Reshaping an antibody against a Psychrobacter DUF1871 protein

The target, a DUF1871 domain-containing protein: MTNEIDINLYISIAEALHYKWDPIGISDIPRSIGEYDSYVPELYELICQNADGEVIFDYLWEIEVKHMGCDGNRAATLAFVDYLKEITKV

The starting antibody Fv: VH: EVQLVESGGGLVQPGGSLRLSCAASGFTVSNYKMHWVRQAPGKGLEWVAVVNLQFGSINYADSVKGRFTISADTSKNTAYLQMNSLRAEDTAVYYCSRDNVVLRRSLDYWGQGTLVTVSS VL: DIQMTQSPSSLSASVGDRVTITCRASQDIGKYLAWYQQKPGKAPKLLIYSYSKLQSGVPSRFSGSRSGTDFTLTISSLQPEDFATYYCQQSYLIPPVYTFGQGTKVEIK

Computed backbone of the complex, before any changes:
Amino acid sequence: MTNEIDINLYISIAEALHYKWDPIGISDIPRSIGEYDSYVPELYELICQNADGEVIFDYLWEIEVKHMGCDGNRAATLAFVDYLKEITKV
Amino acid sequence: EVQLVESGGGLVQPGGSLRLSCAASGFTVSNYKMHWVRQAPGKGLEWVAVVNLQFGSINYADSVKGRFTISADTSKNTAYLQMNSLRAEDTAVYYCSRDNVVLRRSLDYWGQGTLVTVSS
Amino acid sequence: DIQMTQSPSSLSASVGDRVTITCRASQDIGKYLAWYQQKPGKAPKLLIYSYSKLQSGVPSRFSGSRSGTDFTLTISSLQPEDFATYYCQQSYLIPPVYTFGQGTKVEIK
Repeated sequence: MTNEIDINLYISIAEALHYKWDPIGISDIPRSIGEYDSYVPELYELICQNADGEVIFDYLWEIEVKHMGCDGNRAATLAFVDYLKEITKV
Repeated sequence: EVQLVESGGGLVQPGGSLRLSCAASGFTVSNYKMHWVRQAPGKGLEWVAVVNLQFGSINYADSVKGRFTISADTSKNTAYLQMNSLRAEDTAVYYCSRDNVVLRRSLDYWGQGTLVTVSS
Repeated sequence: DIQMTQSPSSLSASVGDRVTITCRASQDIGKYLAWYQQKPGKAPKLLIYSYSKLQSGVPSRFSGSRSGTDFTLTISSLQPEDFATYYCQQSYLIPPVYTFGQGTKVEIK
């Protein structure tokens, strides 16, 4: 259980990043599927270990601003943290 | 309780090889990133390598790339460091440690270390 | 790579003294800064994570603060068991590359 990947949870996180968060606005481009996939493992770990929302936010903010070079949308990213915690409740 | 116990250190000649083990208890190694950190005699701490067994990701310090291989075995709950082409500057106490993503990837538990001496 | 520069390299202090140790990151690392304590012949021990949060079991006389890329560890009233070497460490980079400061040795005056 804790030492195996929950595939449904993993997929839910991957889909949320792509379809719900999507900070660079590529979700309607079919070839863009998987663009956010490298960020799923740590986000999965944060969720499974019940990290505070602030820790999850800081991880996503680093991706948005540093890795993707966006100006950043704090309100949207905060809302996405809430969405993530809601859809991944156990 | 969380415990990490390193073993496999010893005296080896330059160009030789050595395999370190880090036996973990109190947690499952595949649920955490596992690290090796070394400390040369009288010197500071130097990060060496990390493995995330669950997702298959690995990284190394530049000083050891191509010579060291980090791995882990879930059935034995053990992390490993295979060290090849050893040099005198690899002489150090080698610690294994657990990365905790909830603590912003800080190293929350450490083993006691195992000494590697690379000398003619 | 991110360089972590600690100062001072060593200091001498008496029991009861207020001690401050600084650590400068060569670039923005956000809150991804930890402090470790190491006594001679022992493994390092996590003191502070997220630059200011105390690890479980760490006395409240330890505190951490941040101003930009400058981080400070403070011991408000030094105790005999606090004579040790202290390291800062960044955990900011993805993919992971961890960097420690060179250490600060706190000695009995």

The site was a largely helical, acidic surface bearing E42, E45, E54, D58 and E62, with an N-terminal loop alongside. VH F55 lay against I5, Y10, P41, Y44 and E45, while VH V101 and V102 covered E42, E45, L46, Q49 and A51. Antibody residues carry VH or VL and are numbered sequentially along each chain; unprefixed residues are the target's. All structures and effects here were computed, not measured.

The first mutant, VH S30N, left predicted affinity essentially unchanged. Serine had grazed N3, and asparagine only brushed N3 and E4. The starting design remained the running best.

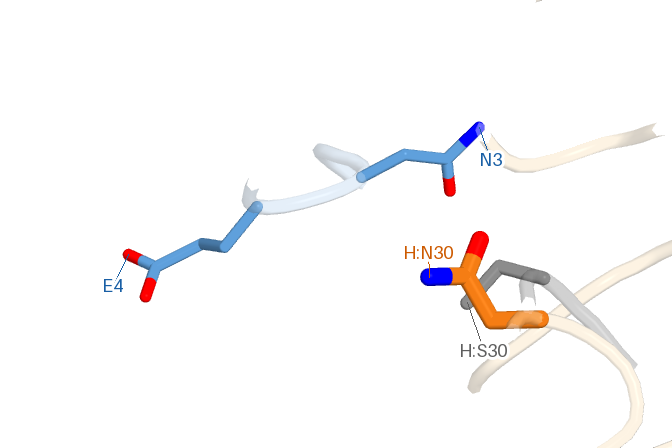
VH S30N beside N3 and E4, with the old side chain gray, the new one orange and target residues blue. Throughout, dashed lines are the polar contacts of just the one model drawn; some don't hold up in repeat predictions, and the text doesn't count them.

VL Y32R was strongly disfavored by the calculation. Tyrosine had lightly touched D58, Y59 and E62. Arginine might seem suited to those acids, but no reliable complex emerged, so contacts could not explain the loss.

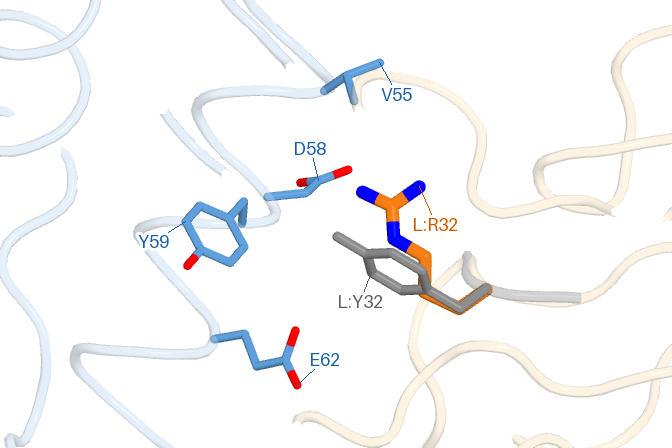
VL Y32R laid onto the earlier pose, near V55, D58, Y59 and E62.

Combining VH Y32F, VH R105K and VL D28W was predicted to impair binding severely. The original residues had rested on Q49, bridged to E42 and E62, and skimmed K66, respectively. Lysine kept the charge at VH 105, but the mutant had no dependable pose, and the cause stayed unresolved.

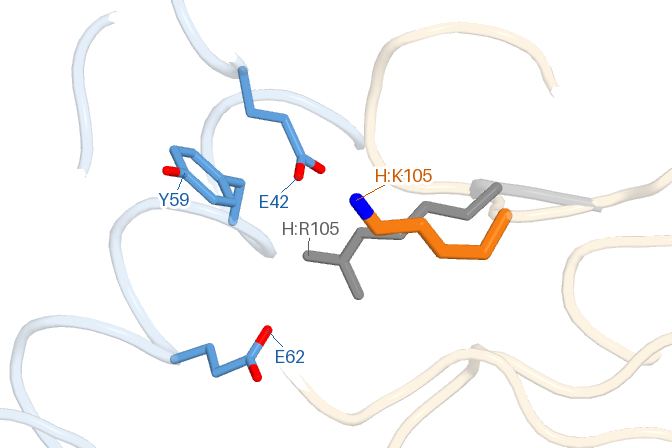
VH R105K laid onto the earlier pose, near E42, Y59 and E62.

With VH R104Y and VL Y32R together, predicted affinity rose. VH Y104 still lay on V55 and exchanged the salt bridge to D58 for packing and a hydrogen bond. VL R32 formed a salt bridge with E62, and VL K53 gained one with E54. Since VL Y32R had fared badly alone, it evidently depended on its partner, perhaps because removing VH R104 relieved crowding of positive charges. Both substitutions entered the running best.

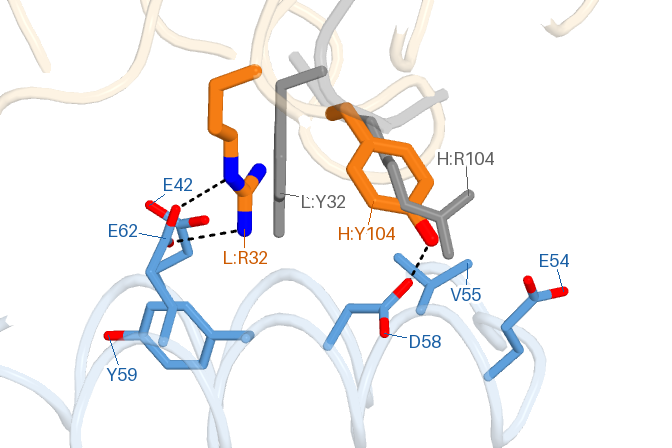
VH R104Y and VL Y32R among E42, E54, V55, D58, Y59 and E62.

VH Y104F with VL D28N made a much poorer predicted binder. Phenylalanine kept the packing on V55 and D58 but lacked the hydroxyl for the hydrogen bond. Neutral VL N28 still touched K66 but lost the aspartate's salt bridge. Either loss could have mattered.

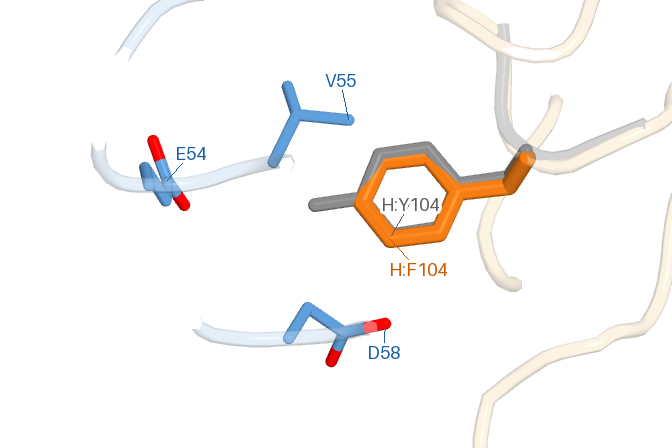
VH Y104F beside E54, V55 and D58.

VH S57I was expected to help, and it joined the running best. Neither serine nor isoleucine touched the target consistently in this CDR-H2 position, so the contacts left the gain unexplained.

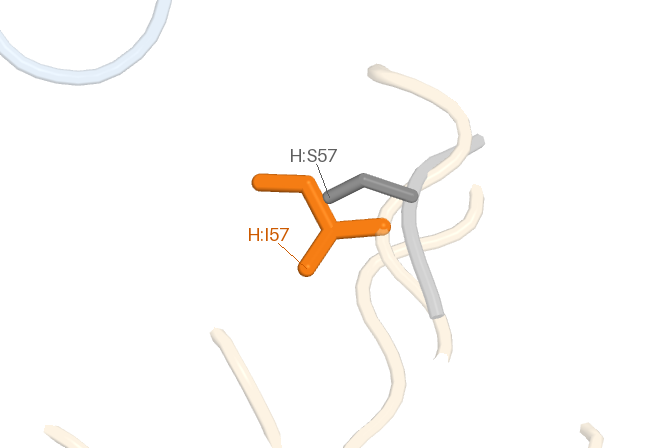
VH S57I, with no target residue close enough to be drawn.

The calculation favored VH Q54R, VL L93G and VL I94L together. VH Q54 had leaned on I5; arginine also reached Y44 and E45, forming a salt bridge with the latter. VL L94 settled against Y39 and H67, where isoleucine had only grazed H67, and VL 93 had no lasting contact before or after. VH I57 now met P41, while VH R105 lost its bridge to E62. The added charge pairing and packing plausibly helped, though no substitution was isolated. All three were carried into the running best.

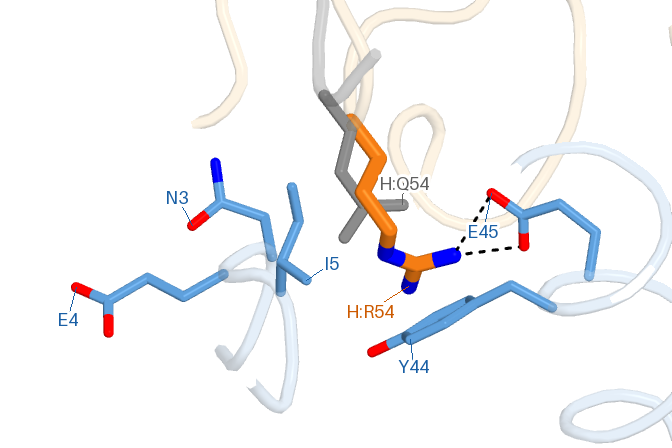
VH Q54R beside N3, E4, I5, Y44 and E45.

Predicted affinity fell steeply with VH S30L, VH R105Y and VL Y92W. VH S30 had touched N3, VH R105 had paired with E42, and VL Y92 had lain on E62 and K66. No credible pose remained, leaving the lost charge and the added bulk as possible causes.

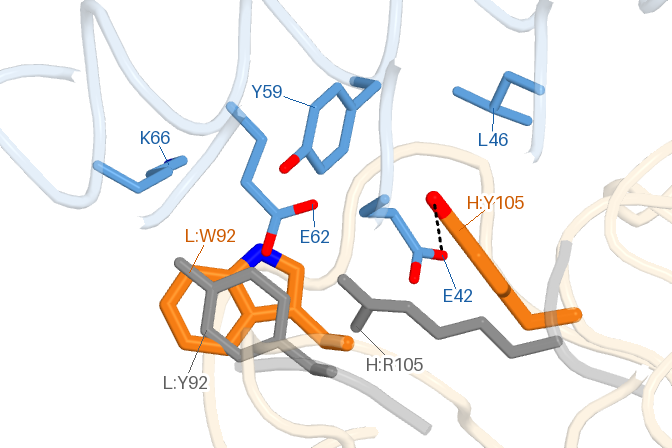
VH R105Y and VL Y92W near E42, L46, Y59, E62 and K66.

VH R105N with VL R32H was also expected to hurt badly. The arginines had formed salt bridges with E42 and E62, respectively, and their replacements were shorter and largely neutral. The complex could not be placed reliably, possibly because these acids had lost their partners.

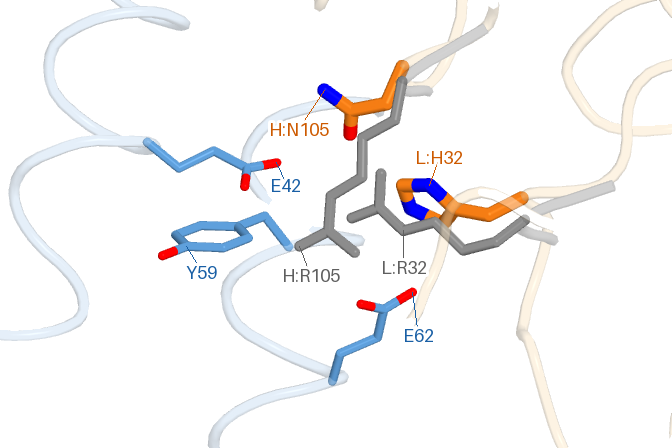
VL R32H and VH R105N laid onto the earlier pose, near E42, Y59 and E62.

A mutant carrying VH S30P, VH Y104K and VL L94I was heavily disfavored. None of the new residues held a stable contact, whereas their predecessors had engaged N3, V55 and D58, and Y39 and H67. Losses this widespread suggested that the antibody had shifted on the target.

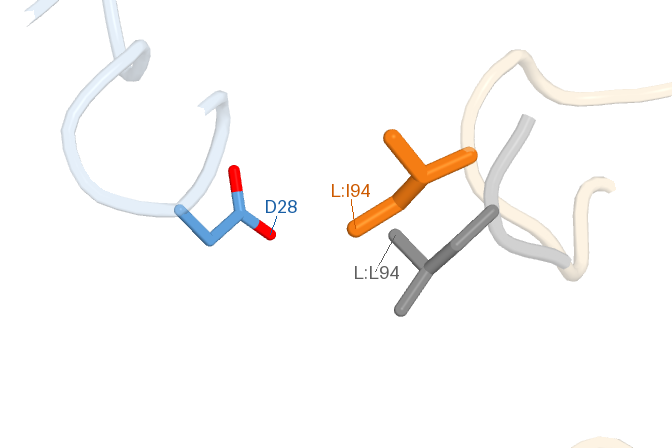
VL L94I with the old binder laid onto the new pose, near the target's D28.

VH N52D with VH F55H gave a poorer predicted binder. Histidine kept Y10, P41 and E45 but lost I5 and Y44, as might be expected of a smaller, more polar ring. VH D52 gave up a faint contact with E45, whose like charge may have repelled it.

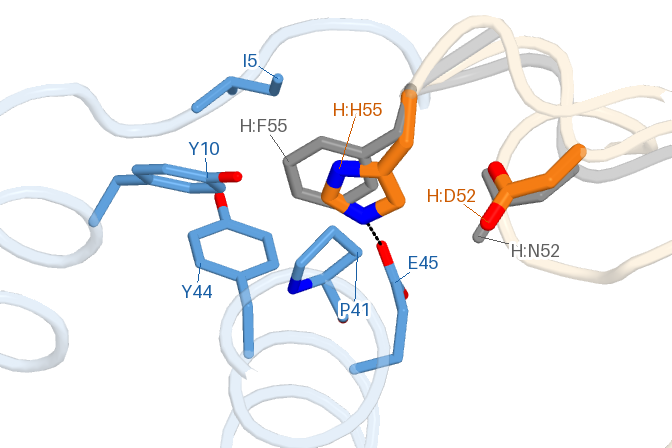
VH F55H and VH N52D near I5, Y10, P41, Y44 and E45.

VH V102Y, VH Y104W and VL L94I together sharply lowered predicted affinity. VH Y102 kept A51 but lost Q49. VH W104 preserved the hydrogen bond to D58 and added E54, while VL I94 traded H67 for Y59 and I63. Meanwhile VH R54 stopped packing against I5, Y44 and E45, so local additions may have come at the expense of the fit elsewhere.

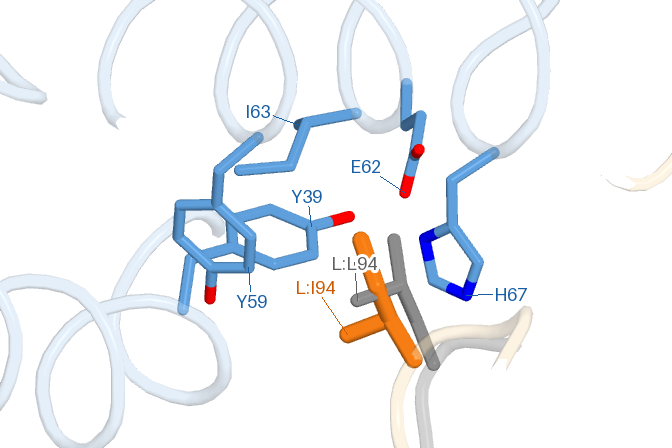
VL L94I among Y39, Y59, E62, I63 and H67.

The combination of VH N31V, VH K33D and VH R105Q was predicted to impair binding greatly. VH N31 had bonded to Q49 through its backbone, VH K33 had skimmed E42, and VH R105 had bridged to it. No trustworthy pose was found, but replacing two positive charges near E42 with an acid and an amide offered a likely reason.

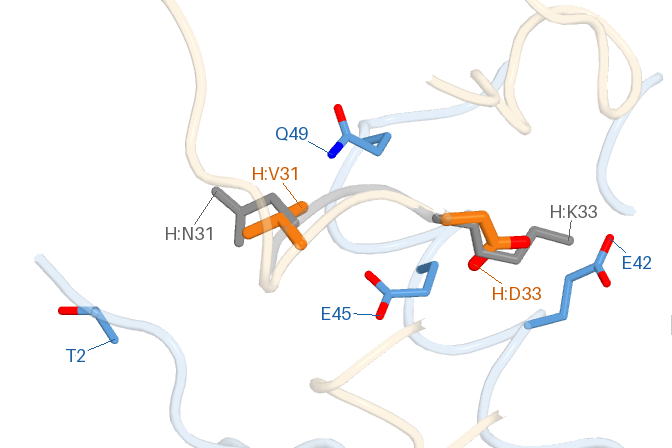
VH N31V and VH K33D laid onto the earlier pose, near T2, E42, E45 and Q49.

VH N31T, VH N52R and VH V101I produced a far poorer predicted binder. Threonine retained the backbone bond to Q49, and isoleucine covered the same E42, E45 and L46 as valine. VH R52 gained a salt bridge with E45 as VH R54 lost its own, suggesting that the arginines competed for one carboxylate.

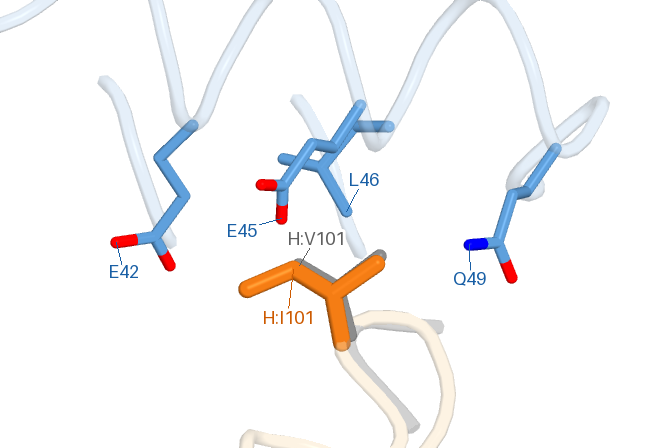
VH V101I against E42, E45, L46 and Q49.

With VH S30E and VH F55Y, predicted affinity dropped a long way. Glutamate still touched N3, and tyrosine kept the ring's contacts except E45. VH R54, however, lost both Y44 and its bridge to E45. The new hydroxyl or the nearby negative charge may have displaced it.

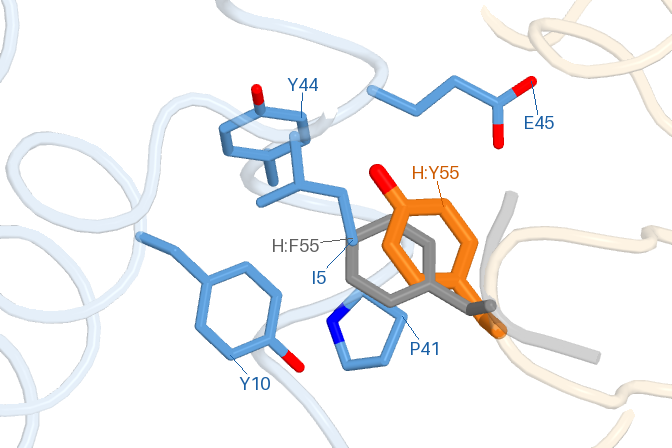
VH F55Y among I5, Y10, P41, Y44 and E45.

VH N31S, VH L103R and VH Y104R were strongly disfavored as a set. VH N31 had bonded to Q49, VH L103 had made no regular contact, and VH Y104 had engaged V55 and D58. The pose became too uncertain to interpret, though VH R104 again coexisted with VL R32, consistent with the earlier idea of charge crowding.

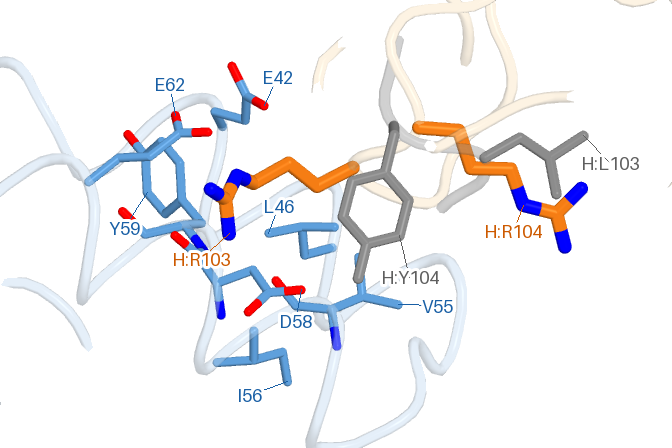
VH L103R and VH Y104R laid onto the earlier pose, near E42, L46, V55, I56, D58, Y59 and E62.

The best design overall carried VH Q54R, S57I and R104Y with VL Y32R, L93G and I94L. It was a much better predicted binder than the start, with a confidently modelled interface.

Its sequence: VH: EVQLVESGGGLVQPGGSLRLSCAASGFTVSNYKMHWVRQAPGKGLEWVAVVNLRFGIINYADSVKGRFTISADTSKNTAYLQMNSLRAEDTAVYYCSRDNVVLYRSLDYWGQGTLVTVSS VL: DIQMTQSPSSLSASVGDRVTITCRASQDIGKRLAWYQQKPGKAPKLLIYSYSKLQSGVPSRFSGSRSGTDFTLTISSLQPEDFATYYCQQSYGLPPVYTFGQGTKVEIK

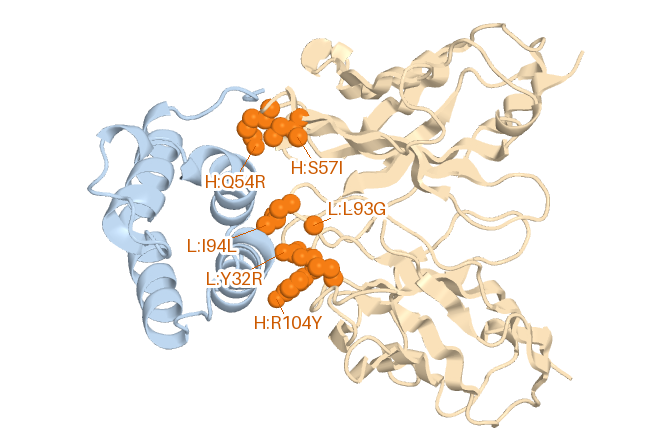
The final complex, with the target pale blue, the binder pale orange and side chains that differ from the start as orange spheres.

The predictions favored well-placed positive charges against this target's acids: VH R54 at E45, VH R105 at E42, VL R32 at E62, and VL K31 and K53 around E54 and D58. VL D28 supplied the opposite charge for K66. At VH 104 they favored a tyrosine that covered V55 and hydrogen-bonded to D58, in company with VL R32. The preferred packing came from phenylalanine at VH 55, isoleucine at VH 57, compact valines at VH 101 and 102, and tyrosine and leucine at VL 92 and 94.

The calculation disfavored mutants that replaced VH R105 or F55, pulled VH R54 off E45, put acids near E42 or E45, or added arginines close to existing ones. Most of those substitutions came in groups, so their individual roles remained inferences.